The target is an RNA 2',3'-cyclic phosphodiesterase from Pseudonocardiaceae. Its site spans several strands and their neighboring loops, where histidines, threonines and arginines lie among aromatic and other nonpolar side chains.

Target sequence: MTRLFTALPLPDAAADHLAGQLADRLPTTPSGLRLIPREQWHITVGFYGEDDPNQRAARLHERVKNLRAPRLSLAGSGTFSGVCWVGVDTGGPALGALAEAADAAAGGHARYTPHLTVARCPKGSPLAEGMARALGDYRGPEWTAGELVLFRSELGSAGPVYTPVDQVRLRTTG

The starting design is a 72-residue minibinder that meets this site through its second and third helices and the loop preceding helix 2.

Starting sequence: MTLEEFEKVVREEYEEFKKEFDVNEDQNPEDFVEFFFDWFTERFKEKRGGEEVTDEQAGEHQRVADKLLFAL

The predicted pose of the binder on its target:
């Protein structure tokens, strides 16, 4: 049993574009604002907690085998308490269908809301909202999310480590 | 400290965590587990004279925090 989640990684072009815009819009990181490292950027589609990696991988492969890769772009920004995120724009139902197939509701949430977490700060701090305002008109390049990755997540004394344990290629039009 | 005793500390600190941070149903639960861990380790160290969380304790924190934040 190991802690597992399924996510869509960002392609280099999308990650490069966002990273460049973050550098331009936030040239210095305010004290108290913790940026999520670029190598941890992902769009979660399912979170399982402790689960069997072989059984989860087999279920994912079976449930997504006929699904199309969604077309995505990063767009806009927002906050939850202490979190700044970049939004995910999609042209149709493919991302929602993928999240359903990946058991997005297994984490106990009734609604799937795709986003990319980019920073955290303490409760009551204006820093997350300040960052969200700085990113409010952000629009990134469009891509086809053709790879779904099952990650093992392990916390060590130095923080989280994400290890791919399986991946599924989704159908594309090309 | 035993892992059972450590779990009790994690659960007590979660009550303090909730006073400072809203847990939101629409957020990625894994982001909060990692953020709670970062917040927790600084407080643990401060309260215990600089003692660092071990790798074994970090794994236990993850297990407990998943149960607390996601009702799993």
């Amino acid at each position: 049993m190991t802690r597992l989640f399924t996510a869509l990684p960002l392609p280099d072009a999308a990650a490069d574009h966002l990273a460049g815009q973050l550098a331009d819009r936030l040239p210095t990181t305010p004290s108290g604002l913790r940026l999520i490292p670029r190598e941890q950027w992902h769009i979660t589609v399912g979170f399982y907690g402790e689960d069997d990696p072989n059984q989860r991988a087999a279920r994912l492969h079976e449930r997504v085998k006929n699904l199309r890769a969604p077309r995505l772009s990063l767009a806009g920004s927002g906050t939850f308490s202490g979190v700044c995120w970049v939004g995910v724009d999609t042209g149709g139902p493919a991302l929602g269908a993928l999240a359903e197939a990946a058991d997005a509701a297994a984490g106990g949430h009734a609604r799937y809301t795709p986003h990319l977490t980019v920073a955290r700060c303490p409760k009551g701090s204006p820093l997350a909202e300040g960052m969200a305002r700085a990113l409010g008109d952000y629009r990134g390049p469009e891509w086809t999310a053709g790879e779904l990755v099952l990650f093992r997540s392990e916390l060590g004394s130095a923080g989280p480590v994400y290890t791919p344990v399986d991946q599924v290629r989704l159908r594309t039009t090309g | 400290m035993t892992l059972e005793e450590f779990e009790k500390v994690v659960r007590e600190e979660y009550e303090e965590f909730k006073k400072e941070f809203d847990v939101n149903e629409d957020q990625n639960p894994e982001d909060f587990v990692e953020f709670f861990f970062d917040w927790f380790t600084e407080r643990f160290k401060e309260k215990r004279g600089g003692e660092e969380v071990t790798d074994e304790q970090a794994g236990e924190h993850q297990r407990v925090a998943d149960k607390l934040l996601f009702a799993l």

All structures and binding changes described here are computational predictions, not measurements. Each design is built from and compared with the best so far, called the incumbent.

## Design 1: D55S and Q62T

Mutating two helix 3 residues, D55S and Q62T, produces a large predicted loss. In the incumbent, Asp55 hydrogen-bonds to target Ser157, while Gln62 rests against target Arg3 and Leu155 and hydrogen-bonds to the backbone of Ser153 and Leu155. The shorter replacements may fall short of these partners, but the variant cannot be placed reliably, and neither mutation can be blamed alone.

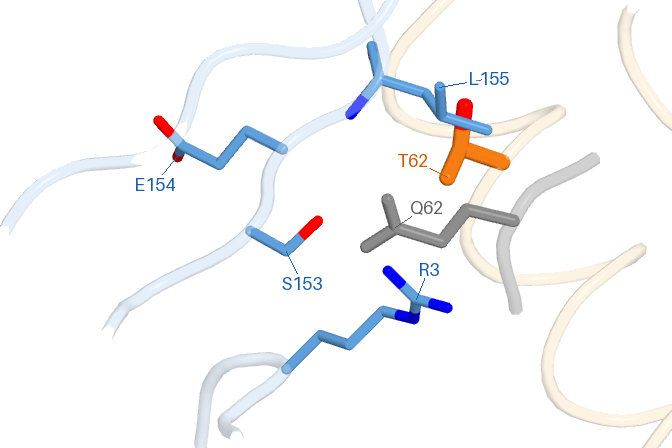
Q62T overlaid on the incumbent's pose, with the old side chain gray, the new one orange, and target Arg3, Ser153, Glu154 and Leu155 blue. In every panel, a dashed line is a polar contact in that particular model; a bond that most other predictions lack is treated as absent in the text.

## Design 2: D31E and Q62M

With D31E and Q62M, computed binding goes down. Binder Asp31, in helix 2, hydrogen-bonds to target Thr117 and forms a salt bridge with Arg120. Glutamate keeps the charge but extends it outward, and methionine lacks the amide of binder Gln62. Either could disturb the polar contacts, although the new pose is too uncertain to tell.

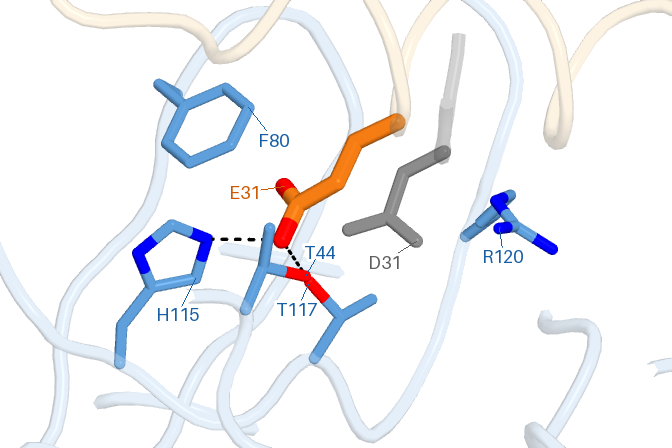
D31E among target Thr44, Phe80, His115, Thr117 and Arg120.

## Design 3: D26I

The loop mutation D26I outperforms the incumbent in silico by a wide margin. Binder Asp26 lies against target Phe80 and forms a salt bridge with Arg111. Isoleucine gives up the bridge but retains the ring contact, suggesting that a nonpolar partner for Phe80 is worth more than the charge pair. Elsewhere, binder Phe21, Glu30 and Phe35 gain packing against target Ser81, Phe5 and Pro122, respectively. D26I is carried forward.

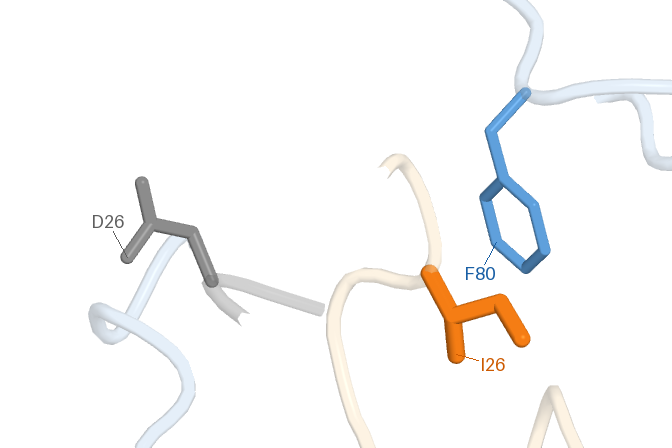
D26I beside target Phe80, with the old binder overlaid on the new pose.

## Design 4: D66V

D66V, in helix 3, is computed to be unfavorable. Binder Asp66 packs against target Arg3 and pairs with its charge, whereas valine only grazes Arg3 and Gly49. The lost salt bridge is a likely cause, and a new contact between binder Leu69 and target Phe47 apparently does not compensate.

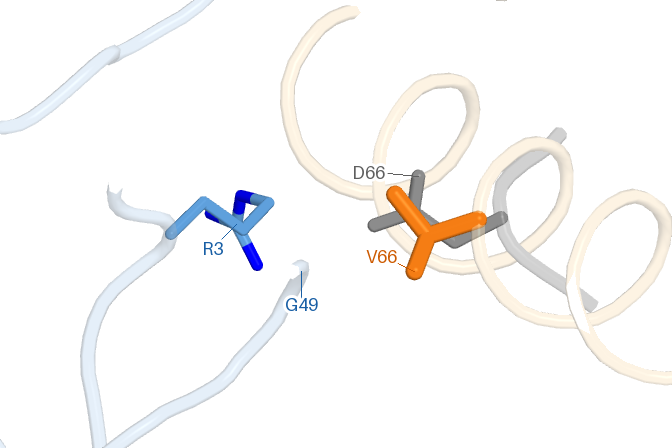
D66V near target Arg3 and Gly49.

## Design 5: Q62L

The predicted effect of Q62L is strongly negative. In this incumbent, Gln62 hydrogen-bonds to target Arg3 and the backbone of Leu155. Leucine packs against both, and against Glu154, but its side chain cannot form hydrogen bonds, so filling the space seems insufficient. A salt bridge between binder Glu46 and target Lys123 also disappears.

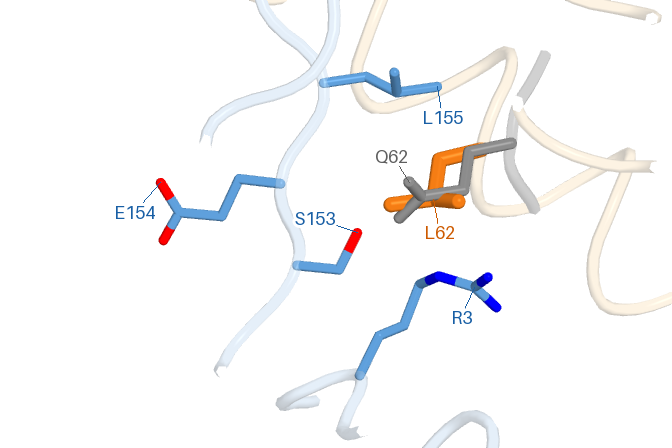
Q62L with target Arg3, Ser153, Glu154 and Leu155.

## Design 6: I26G and T41A

Combining I26G with T41A sends computed binding sharply down. Binder Ile26 leans on target Phe80, while binder Thr41, in helix 2, scarcely reaches target Arg34. Glycine removes the packing side chain and may loosen the loop. That is a plausible explanation, but no dependable pose emerges, and the pair does not isolate either mutation.

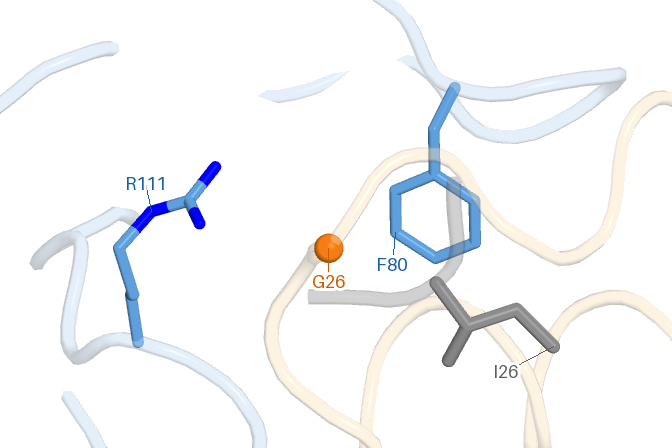
I26G overlaid on the incumbent's pose, near target Phe80 and Arg111.

## Design 7: D31K

The charge reversal D31K greatly underperforms in silico. The incumbent's Asp31 contacts target Phe80 and hydrogen-bonds to His115 and Thr117. Lysine makes only glancing contacts, and binder Ile26 also loses its packing against target Phe80. A long, positive side chain probably fits poorly where a short acid accepts hydrogen bonds, especially with target Arg120 nearby.

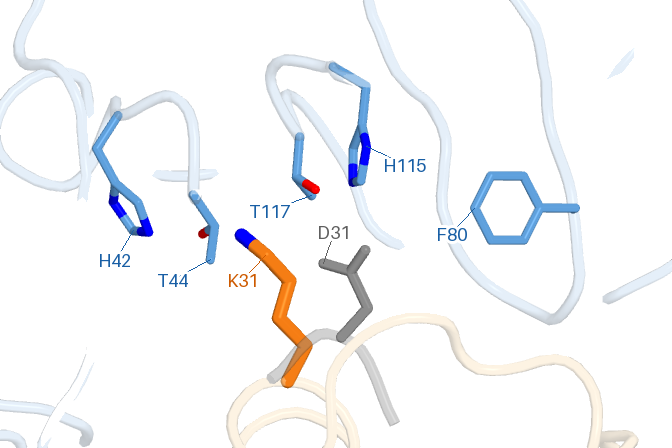
D31K among target His42, Thr44, Phe80, His115 and Thr117.

## Design 8: E30K

E30K, in helix 2, gives a predicted loss. Binder Glu30 hydrogen-bonds to target His42 and Thr44 while lying against Phe5 and Phe47. Lysine preserves the aromatic packing and the His42 bond and adds a bond to target Tyr162. However, the Thr44 bond is lost, as is that between binder Asp31 and target Thr117, which suggests that glutamate better supports this polar network.

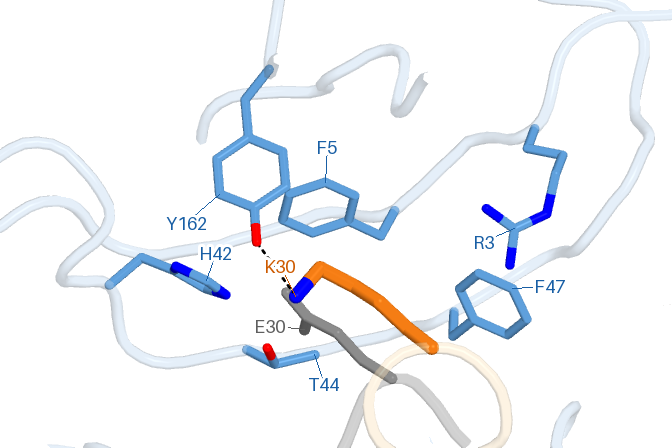
E30K with target Arg3, Phe5, His42, Thr44, Phe47 and Tyr162.

## Design 9: E25P and E30V

Together, E25P and E30V are computed to be highly unfavorable. Binder Glu25 only brushes target Phe80 and Ser81, but proline could reshape its loop. Valine cannot reproduce the hydrogen bonds from binder Glu30 to target His42 and Thr44. Both explanations remain tentative, since the mutations come together and the variant's placement is unresolved.

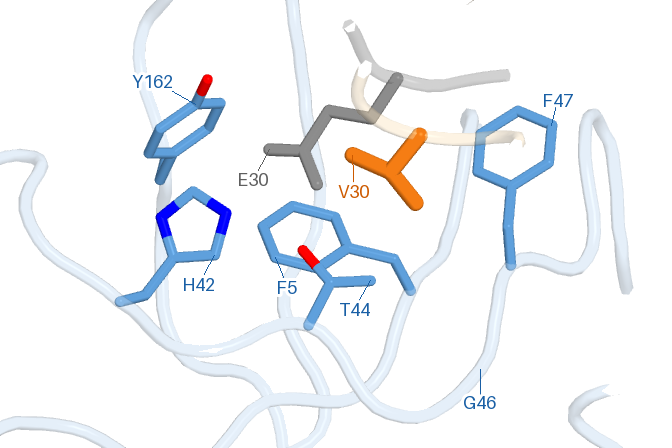
E30V among target Phe5, His42, Thr44, Gly46, Phe47 and Tyr162.

## Design 10: N28T

The loop mutation N28T leaves computed binding essentially unchanged. Binder Asn28 hydrogen-bonds to target His115, whereas threonine packs against His115 and Tyr112. This packing may offset the missing bond and losses elsewhere, including the contacts of binder Glu30 with target Phe5 and Phe47. The incumbent keeps Asn28.

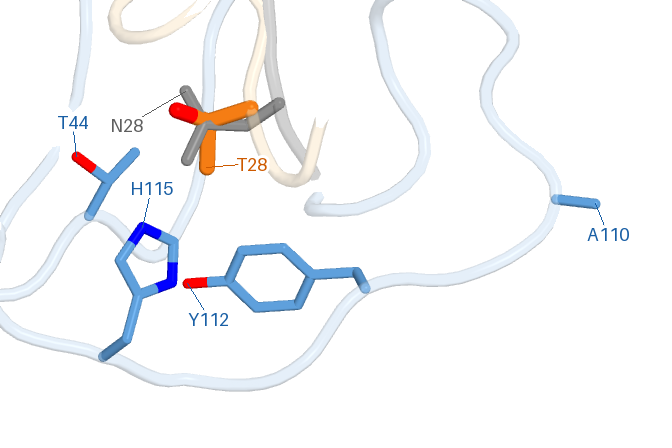
N28T near target Thr44, Ala110, Tyr112 and His115.

## Design 11: Q62H

Q62H brings a large predicted loss. Histidine still lies against target Arg3 and Leu155, but the hydrogen bonds made by binder Gln62 are gone. Polarity alone therefore seems inadequate: a rigid ring probably cannot position its donor and acceptor as glutamine does. This reading also fits the designs bearing threonine, methionine and leucine here.

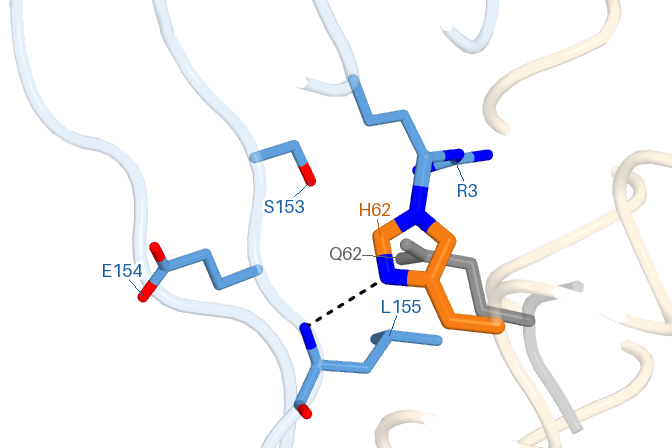
Q62H with target Arg3, Ser153, Glu154 and Leu155.

## Design 12: F35L and L72R

With F35L in helix 2 and L72R at the C-terminus, computed binding goes up greatly. Binder Phe35 covers target Ser81, Gly82, Val83, Arg120 and Pro122. The smaller leucine retains Gly82, Val83 and Arg120, while binder Phe21 gains packing against target Gly82, Pro122 and Gly124. Binder Leu72 has no persistent partner, but arginine hydrogen-bonds to target His109. The benefit could come from repacking, the new bond or both, and the mutations are carried forward together.

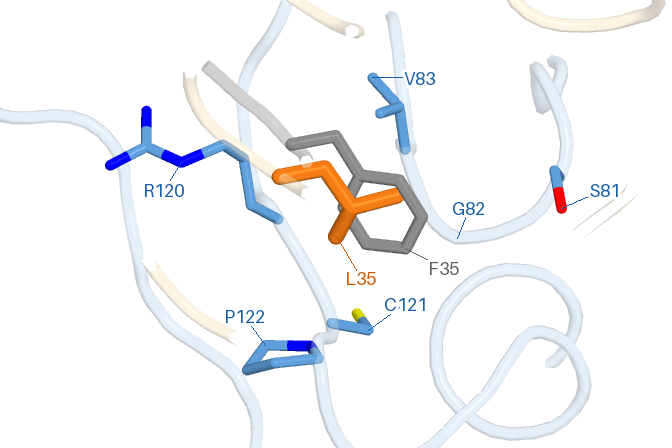
F35L against target Ser81, Gly82, Val83, Arg120, Cys121 and Pro122.

## Design 13: G59E

The predicted effect of G59E, in helix 3, is neutral. Glycine and glutamate alike make only marginal contact with target Leu155, so the added acid appears to find no partner. Small shifts elsewhere, such as binder Val53 meeting target Ser157, yield no net advantage, and Gly59 stays in the incumbent.

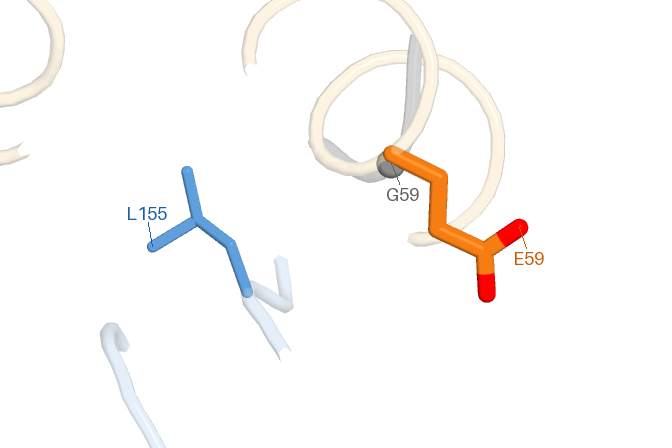
G59E near target Leu155.

## Design 14: L69W

L69W, in helix 3, outperforms the incumbent in silico. Binder Leu69 has no consistent contact with the target. Tryptophan packs against target Gly108 and His109 and hydrogen-bonds to the backbone of Gly107. Its indole likely suits this stretch by offering longer reach, a flat surface and an NH donor. L69W is carried forward.

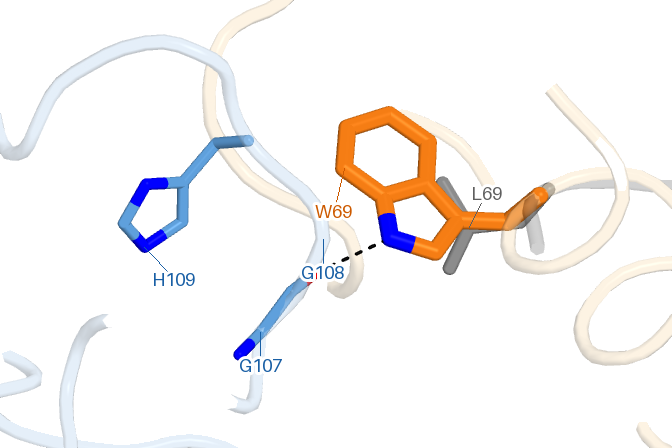
L69W beside target Gly107, Gly108 and His109.

## Design 15: G59K

G59K performs on a par with the incumbent in silico. Like glycine, lysine merely skims target Leu155. Since neither charge makes an appreciable difference, binder position 59 probably lies at the fringe of the interface. The mutation is not retained.

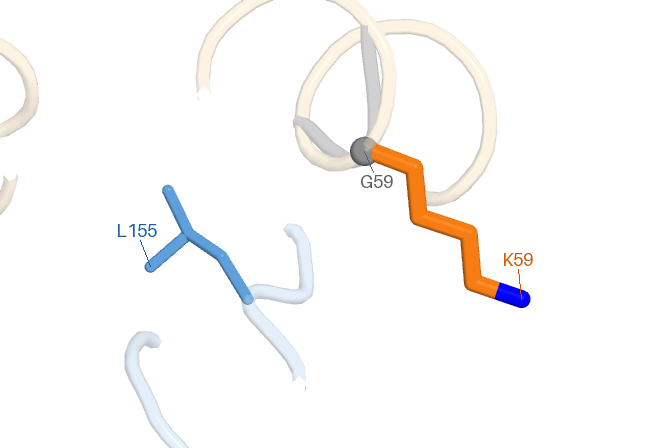
G59K near target Leu155.

## What the target wants from a binder

The best of the series is design 14, which carries D26I, F35L, L69W and L72R. It shows a large predicted gain over the start, and its interface is modelled with confidence.

Final sequence: MTLEEFEKVVREEYEEFKKEFDVNEIQNPEDFVELFFDWFTERFKEKRGGEEVTDEQAGEHQRVADKLWFAR

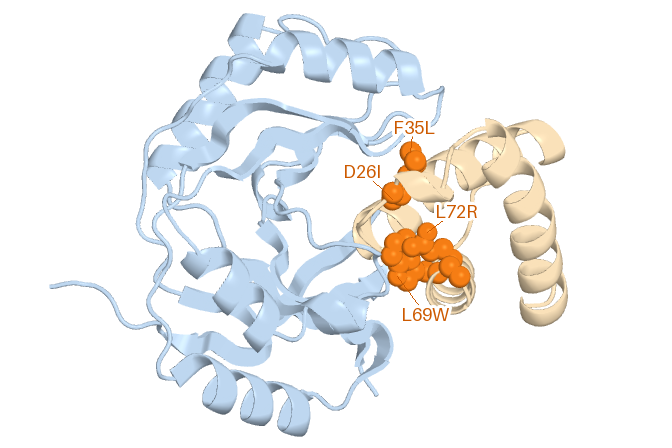
The final complex, with the target pale blue, the binder pale orange and the side chains that differ from the start as orange spheres.

The predictions favor an acidic center on helix 2, with binder Glu30 bonding to target His42 and Thr44, and binder Asp31 to target His115 and Thr117. Binder Glu34, Asp38 and Glu42 add salt bridges to target Arg120 or Arg34, though no mutation tests them. On helix 3, the preference is for glutamine at position 62, reaching target Arg3 and the Leu155 backbone, and aspartate at 66, pairing with that same arginine.

Around these polar contacts, the predictions favor a nonpolar side chain at binder position 26 against target Phe80, tryptophan at 69 along target Gly107 to His109, and the combination of leucine at 35 with arginine at 72. Binder position 59 tolerates either charge, and 28 accepts threonine. The changes to avoid, on this computed evidence, are reversing the charge at 30 or 31, making 66 nonpolar, and replacing Gln62 with a side chain that fills its space without making its hydrogen bonds.